# Minibinder designs against nitrilotriacetate monooxygenase component B

The target was nitrilotriacetate monooxygenase component B from Actinomycetes.

Target sequence: MSAPLNTPPELSPEDALVDRVKEVHRFYPTGVTIVTSEVDGEPFGLAVNAFSSLSLAPPMVLVCLAATATSYPKFFLRDHMAINILAFDQDYVAARLGTSDPRKFDSVEWHLGEHGAPLLAGAAATLELWVETRIPAYTHTIFVGRVVNAERHDRPPLVYMNRQFFDSTPLLEQSGAGN

Starting binder: SEEKILKRAEEEAKKAGVKDWDFIVVSFNLKEKKVSIQVVSDGKATYIEKIFSSAEDMLKFFGITLKELKGFPGLKQVGKNKTQYFFLFEKKKQ

Computed backbone of the complex, before any changes:
């Protein structure tokens, strides 16, 4: 028999629903992406999980950026940006660039891509894009961009699920074993 | 000046219960006749959306003209389809 709940302060019905929604999201595995751009050679960016392919003809993607991110206002100044899909050994990059530290890029190696967006060294894959549409939505803005460059490197991607990072290498090795 | 945009955005923020803010993004969508105001205060974002019967009514609500909207020195971005205009206001700390 489970004990009755006798906890101090109860959540409102809306707050309880938000907690259940968070639990659902924790079981949706994602890649780990860092969105980057630059102003006058100074990189800025943030870690995001809300990345999606939108179309292939033409090649379009979207990313949802939180209004509370320190770099958020800067993404309204630049139409170019990069999506950096982190590799299996880059959980430290996600941790570093997930902070609001203004010097966070000092310890992360990067270079400018062909279209002027910062690309993170060692990433599993990168996209450079031009933003065509911004859709403000509650706490976020959806940035919709046309892909102008895409590279996939031979490095297993980093996976995020249940608030933990996972190395996808074993999954890729297993992908041929059951077939 | 773009201060007219800020003044109206601050009034709308007050109506939504937000009296202090760190930054405000105001987005005009001429095609959808819609204004979105995102107010960020102390790590929390408040979203205000207003839809108008015409782009003219939308601009009149802010006390500006289309020519002014397109010419403000504080204009941060014009969307590629030229229907979206973004303004960023950051509050200077003491």
């Amino acid at each position: 028999m489970s004990a009755p709940l006798n906890t101090p302060p109860e959540l409102s019905p809306e707050d309880a629903l938000v907690d259940r929604v968070k639990e659902v999201h924790r079981f949706y595995p994602t890649g780990v992406t860092i969105v980057t751009s630059e102003v006058d050679g100074e990189p800025f960016g943030l870690a995001v999980n809300a990345f999606s392919s939108l179309s292939l003809a033409p090649p379009m993607v979207l990313v949802c950026l939180a209004a509370t991110a320190t770099s958020y206002p800067k993404f309204f100044l630049r139409d170019h940006m990069a999506i950096n899909i982190l590799a299996f050994d880059q959980d430290y990059v996600a941790a570093r660039l997930g902070t609001s530290d203004p010097r966070k890029f000092d310890s992360v190696e990067w270079h400018l891509g062909e279209h002027g967006a910062p690309l993170l060294a060692g990433a599993a894959a990168t996209l450079e894009l031009w933003v065509e549409t911004r859709i403000p939505a509650y706490t976020h803005t959806i940035f919709v961009g046309r892909v102008v460059n895409a590279e996939r490197h031979d490095r297993p991607p980093l996976v995020y699920m249940n608030r933990q990072f996972f190395d996808s290498t074993p999954l890729l090795e297993q992908s041929g074993a059951g077939n | 000046s773009e201060e007219k945009i800020l003044k109206r955005a601050e009034e709308e923020a007050k109506k939504a219960g937000v009296k202090d803010w760190d930054f405000i993004v105001v987005s005009f969508n001429l095609k959808e006749k819609k204004v979105s105001i995102q107010v960020v205060s102390d790590g929390k974002a408040t979203y205000i959306e207003k839809i108008f019967s015409s782009a003219e009514d939308m601009l009149k609500f802010f006390g500006i003209t289309l020519k002014e909207l397109k010419g403000f020195p504080g204009l941060k971005q014009v969307g590629k389809n030229k229907t979206q205009y973004f303004f960023l206001f950051e509050k200077k700390k003491q």

All structures and binding effects here were computed, not measured, and the predictions may be mistaken.

## Design 1: Y47R

The Y47R variant was predicted to bind the target much worse than the starting binder, which served as the template, the running best. On the binder's third strand, Y47 had rested against target P136, A137 and Y138 and hydrogen-bonded to the P136 backbone. With arginine, the binder could not be placed reliably. A flexible, charged side chain was probably a poor substitute for a ring on this largely nonpolar patch.

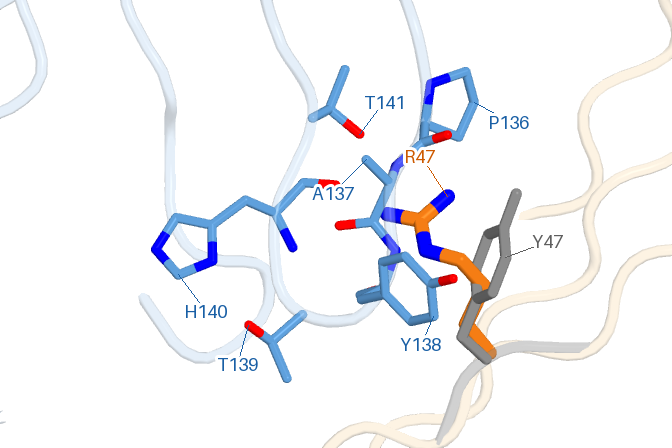
Y47R laid onto the earlier pose, with the old side chain in gray, the new one in orange and target residues P136 to T141 in blue. Here and below, any dashes link polar atoms that lie close in one sampled model; a bond that most other predictions lack is treated as absent in the text.

## Design 2: K44F+A45M

K44F+A45M made predicted binding far weaker. Both positions lay on the binder's third strand, where K44 had grazed target T68, and A45 had lightly met target A67, T68 and T139. The variant had no dependable bound structure. The added bulk may have crowded these target loops, but neither mutation could be blamed individually.

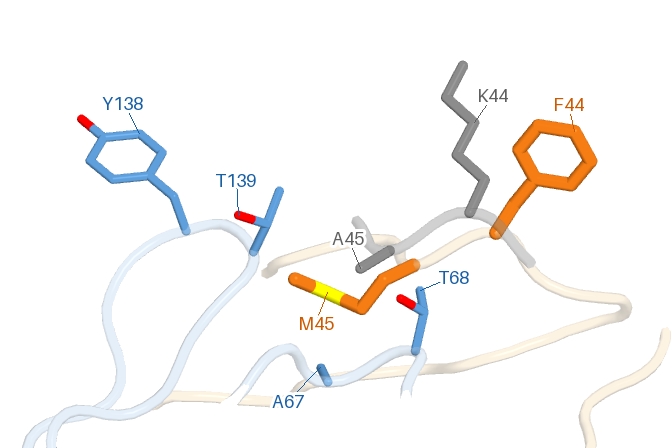
K44F+A45M near target A67, T68, Y138 and T139.

## Design 3: Q38M+L88W

Against this target, Q38M+L88W was computed to be unfavorable. Q38, on the binder's second strand, had hydrogen-bonded to target Y72 and T141 and to the backbone of Y138 and H140. L88, on the fourth strand, had leaned on target P73. The variant's placement was uncertain. Methionine could not have reproduced the amide's hydrogen bonds, though the large tryptophan may also have interfered.

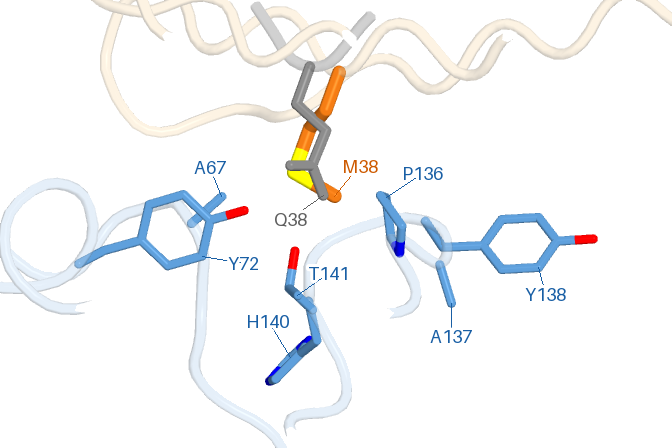
Q38M with target Y72, Y138, H140 and T141 among the surrounding residues.

## Design 4: A45L

With A45L alone, the binder was expected to hold the target less well. Alanine had only skimmed target A67, T68 and T139, and leucine left the model without a trustworthy complex. The sparse contact at this position evidently did not mean that there was room for a long side chain.

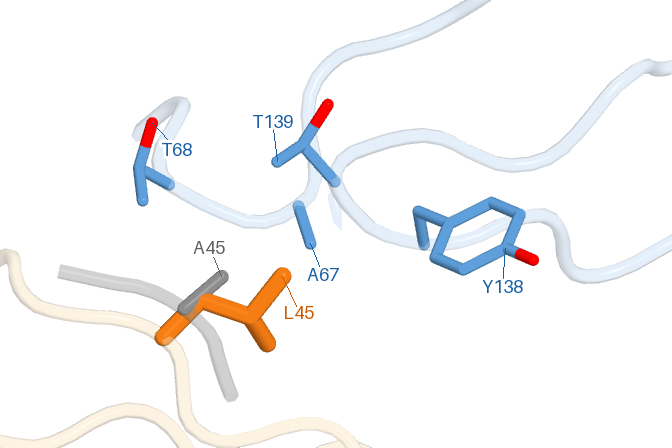
A45L beside target A67, T68, Y138 and T139.

## Design 5: V25L+A45V

V25L+A45V strengthened predicted binding, and this design became the template. On the binder's first strand, L25 kept the contact that valine had made with target F76. V45 turned alanine's glancing approach into real packing against target A67 and T139, while binder V40 lost its contact with A67. A compact, branched side chain plausibly suited the space at 45 better than leucine had, but the gain belonged to the pair.

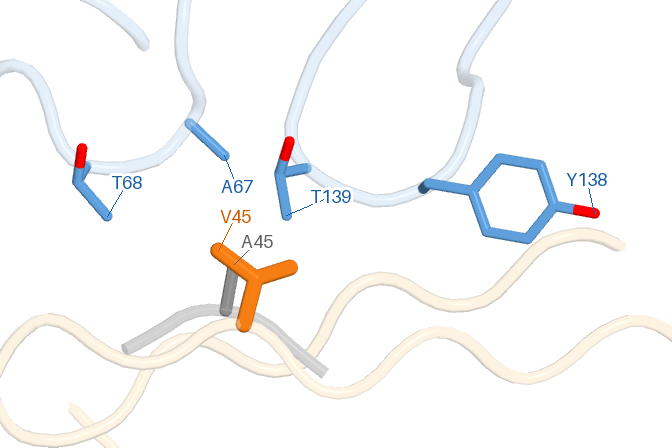
A45V next to target A67, T68, Y138 and T139.

## Design 6: F23Q

F23Q was favorable in the prediction and was carried forward into the template. On the binder's first strand, F23 had lain against target Y72 and P73. Glutamine gave up that packing and hydrogen-bonded to the backbone of target A67. Binder Q38 and V40 also gained contact with A67, and binder Q77 formed a hydrogen bond to the target's E132 backbone. The amide may have helped by anchoring the A67 loop and letting nearby residues settle against it.

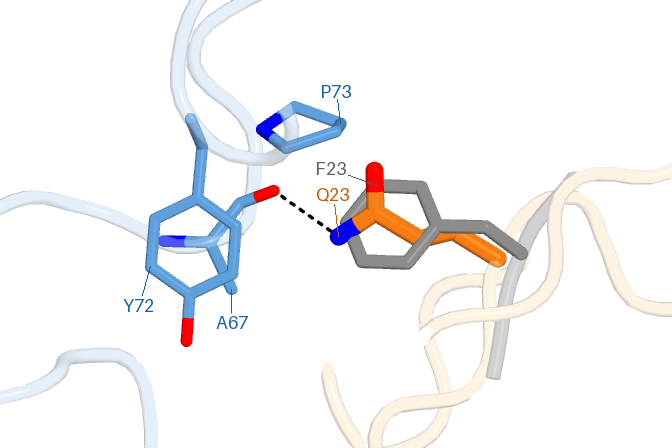
F23Q with target A67, Y72 and P73.

## Design 7: V45I

The V45I variant was modelled as a poorer binder than the template. V45 had by then been resting on target T139 alone, whereas isoleucine reached A67 and T68 as well. Binder L25, however, traded target P136 for Y72, Q38 lost target A67, and Q77 lost its hydrogen bond to the target's E132 backbone. The extra carbon seemed to gain local contact by displacing the rest of the interface.

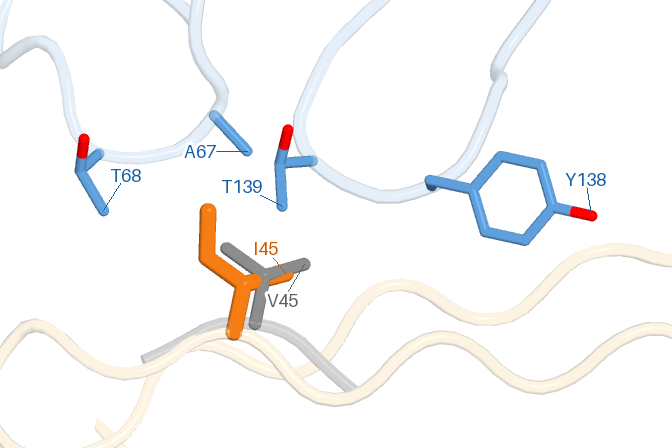
V45I among target A67, T68, Y138 and T139.

## Design 8: K80R

K80R made little difference to predicted binding, so the template stayed as it was. K80, in a binder loop, had no lasting contact with the target, and arginine only brushed target D79 and E132. Such a fleeting approach to acidic residues apparently added little, especially as lysine had already carried a positive charge.

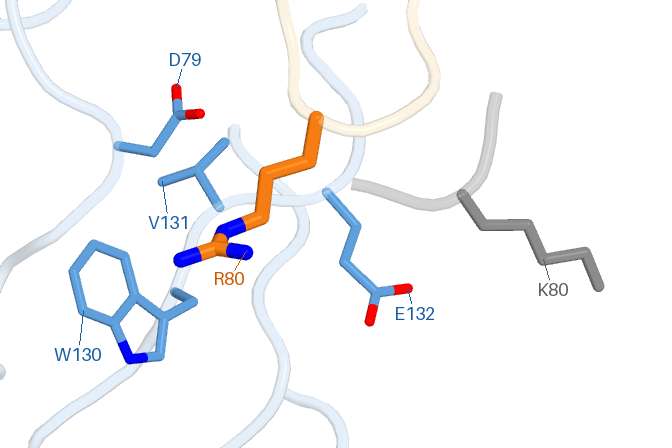
K80R near target D79, W130, V131 and E132, with the old binder laid onto the new pose.

## Design 9: Y47L+E90Y

Y47L+E90Y came out unfavorable in the calculation. Leucine still covered target P136, A137 and Y138 but lacked tyrosine's backbone hydrogen bond. On the binder's fourth strand, Y90 met target P73 just as glutamate had. Around them, binder S27 and S36 gained target P136 while L25 lost it, and V45 gained target A67 while Q38 and V40 lost it. Leucine may have matched the patch less well than a flat ring, although E90Y could equally have caused the decline.

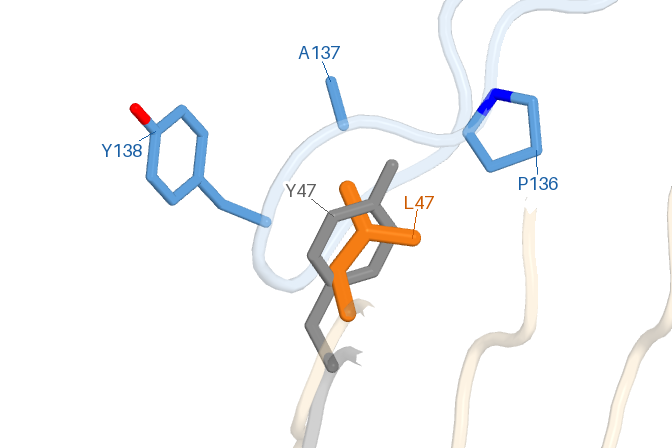
Y47L against target P136, A137 and Y138.

## Design 10: Q38Y+V40I

The prediction for Q38Y+V40I was much poorer binding. Both residues, on the binder's second strand, had touched target A67, and Q38 had hydrogen-bonded to target Y72 and the backbone of Y138 and H140. No credible bound arrangement emerged. As in design 3, losing the glutamine was a likely cause, but a second mutation again prevented a clean test.

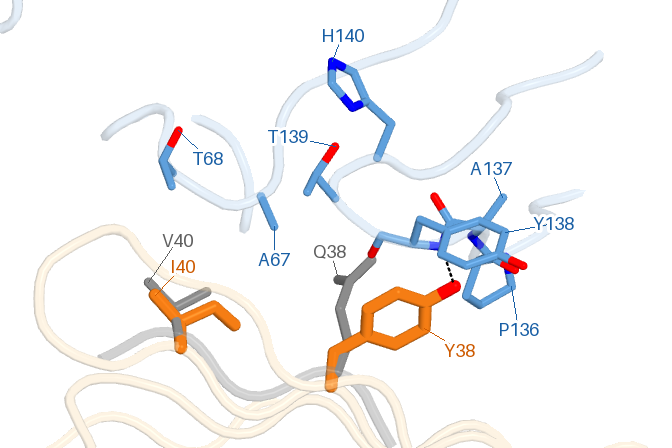
Q38Y+V40I near target A67, T68 and P136 to H140.

## Design 11: F86Q+E90Y

F86Q+E90Y weakened computed binding. F86, on the binder's fourth strand, had spanned target F76, R134 and P136. Glutamine touched and hydrogen-bonded to R134 but left the other two, while Y90 kept the contact with target P73. Binder K76 gained target D79 and a hydrogen bond to R134, and V78 reached target V131. Meanwhile, binder Q77 lost its bond to target E132, and L88 lost target Y72. The new polar contacts probably did not repay the lost aromatic packing, though E90Y's share was unresolved.

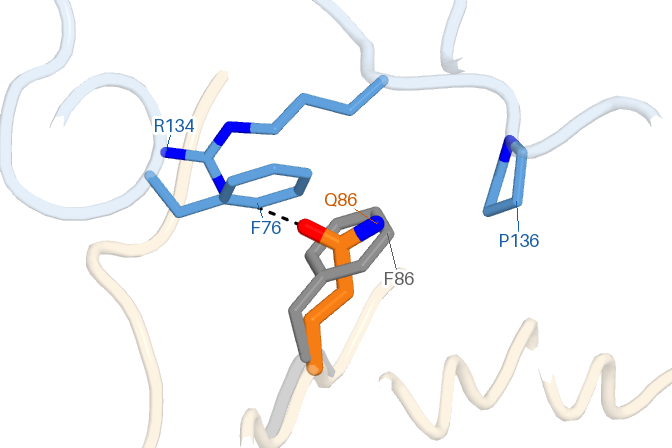
F86Q with target F76, R134 and P136.

## Design 12: Q77N

Q77N was essentially neutral in the model and was not kept. From a binder loop, Q77 had lain against target E132 and hydrogen-bonded to its backbone. The shorter asparagine made only faint contact with target E132 and R134. That hydrogen bond therefore appeared dispensable.

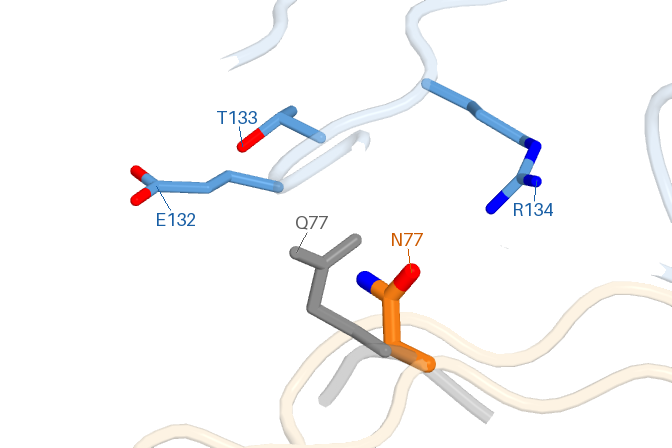
Q77N beside target E132, T133 and R134.

## Design 13: V40Q+F86E

The V40Q+F86E variant was expected to bind far less well. Binder position 40 moved from target A67 to T68, and E86 retained target F76 but lost R134 and P136. Binder S36 picked up P136, while Q38 lost target A67 and L88 lost target Y72. Burying a carboxylate beside F76 was probably costly, and no salt bridge to R134 appeared in compensation. V40Q may have added to the damage.

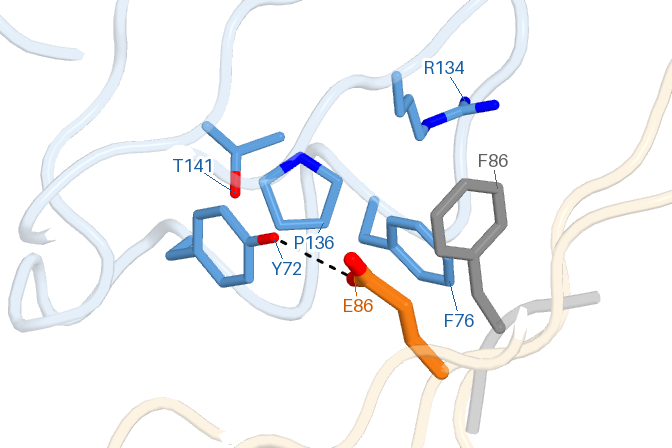
F86E with target Y72, F76, R134, P136 and T141.

## Design 14: L25V+V78A

L25V+V78A lowered the predicted binding strength. Binder L25 had bridged target F76 and P136, whereas valine merely grazed Y72. In a binder loop, V78 had skimmed target D79, V131 and E132, and alanine skimmed only D79. Binder S36 gained target P136 and Q84 bonded to target T133, but F86 lost P136, Q38 lost target A67 and Q77 lost its bond to target E132. Together with design 5, this suggested that leucine's reach was useful, though neither design isolated it.

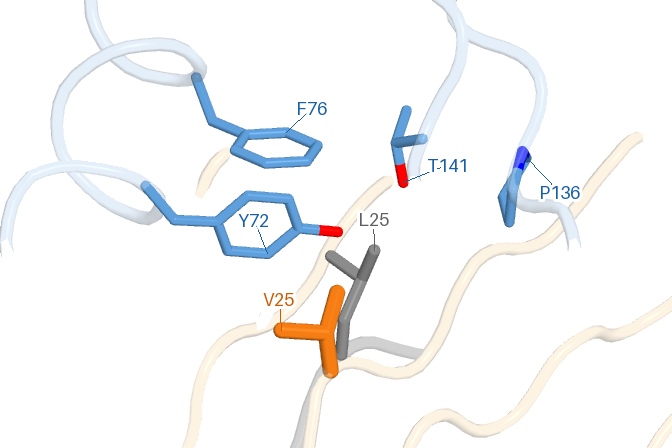
L25V near target Y72, F76, P136 and T141.

## Design 15: Y47R+F86M

Y47R+F86M was strongly unfavorable in the prediction. It removed both the binder ring that had covered target P136, A137 and Y138 and the one that had spanned target F76, R134 and P136. The complex could not be modelled with any certainty. Since Y47R alone had behaved similarly in the starting binder, little could be learned about methionine at 86.

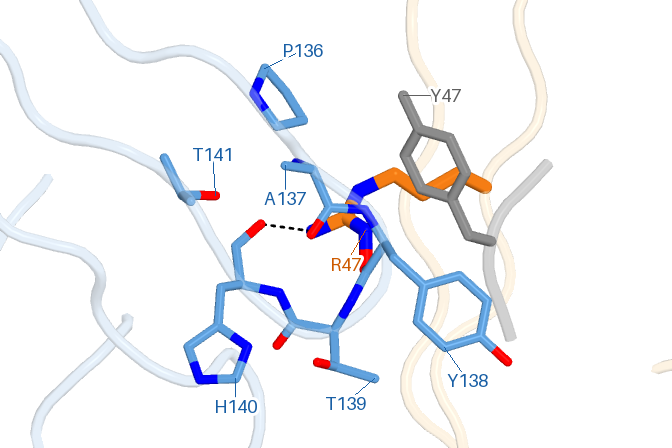
Y47R near target P136 to T141.

## Design 16: Y47F+Q77T

The Y47F+Q77T variant was predicted to bind better and became the template. Phenylalanine preserved the packing against target P136, A137 and Y138 without tyrosine's hydrogen bond. T77 gave up target E132 and made no persistent contact, while binder S27 gained target P136. The ring thus seemed to matter more than its hydroxyl. The contacts did not clearly explain the improvement or show which mutation produced it.

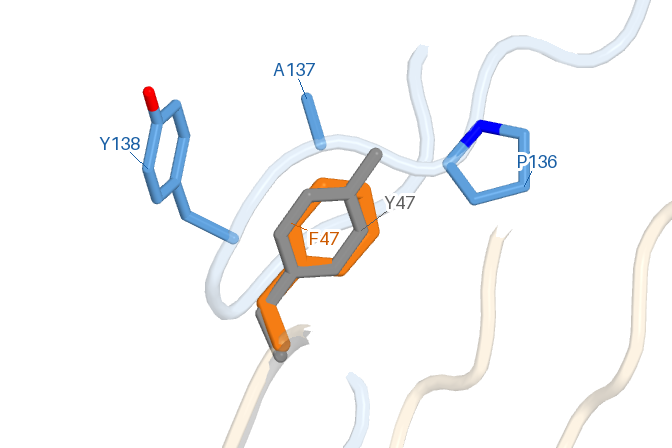
Y47F against target P136, A137 and Y138.

## Design 17: F47D

F47D made modelled binding weaker. Aspartate touched target Y138 and hydrogen-bonded to its backbone but lost the ring's contact with P136 and A137. Binder S36 and Q38 gained target P136 while L25 lost it, and V45 gained target A67 while Q38 lost it. A small, charged side chain apparently could not replace broad nonpolar coverage, even with a new hydrogen bond.

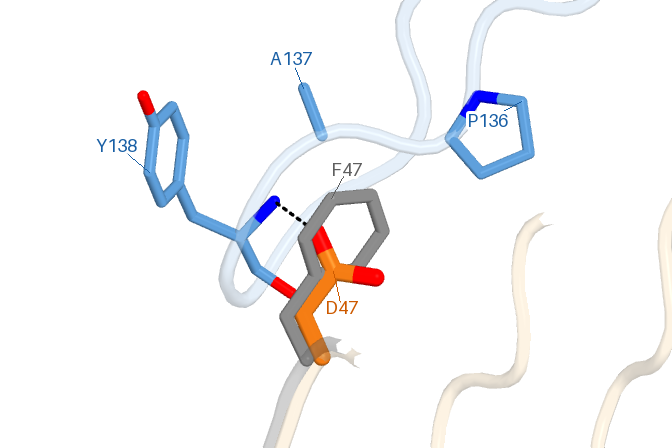
F47D with target P136, A137 and Y138.

## The final design

The best was design 16, which carried F23Q+V25L+A45V+Y47F+Q77T. It was predicted to bind far better than the starting binder, and its interface was modelled with confidence.

Final binder: SEEKILKRAEEEAKKAGVKDWDQILVSFNLKEKKVSIQVVSDGKVTFIEKIFSSAEDMLKFFGITLKELKGFPGLKTVGKNKTQYFFLFEKKKQ

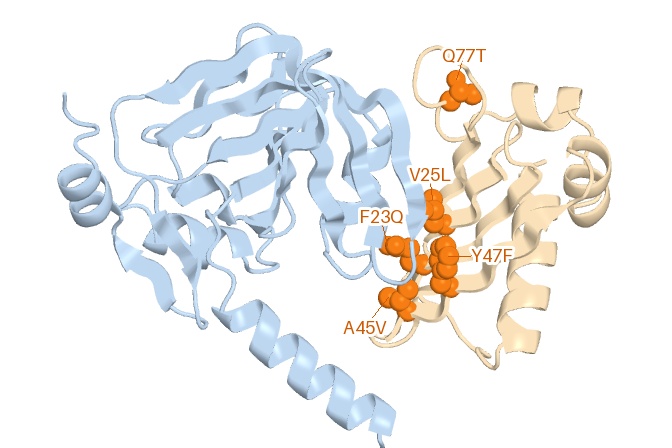
The final complex, with the target in pale blue, the binder in pale orange and the side chains that differ from the start as orange spheres.

## What the predictions favored

The predictions favored a binder sheet that laid nonpolar side chains over target F76 and P136 to Y138. Binder position 47 did best with an aromatic ring, and either charge fared poorly there. F86 and L25 shared target F76 and P136, with S27 also against P136 and L88 against target Y72, P73 and F76. Designs that replaced F86 or shortened L25 all scored as weaker predicted binders, although each carried a second mutation.

The favored polar groups were neutral amides that met the target backbone. Binder Q23 bonded to target A67, Q38 to target Y138 and H140 as well as the Y72 side chain, and Q84 to target R134. F23Q was the only improvement traceable to a single mutation, and both designs lacking Q38 lost a reliable placement.

Beside target A67 and T139, the models preferred compact valines at binder positions 40 and 45, and anything larger at 45 fared worse. Conservative changes at binder loop positions 77 and 80 had little effect. Overall, the predictions argued against charge on the nonpolar patch, extra bulk near the A67 loop, and local contacts gained at the expense of the surrounding fit.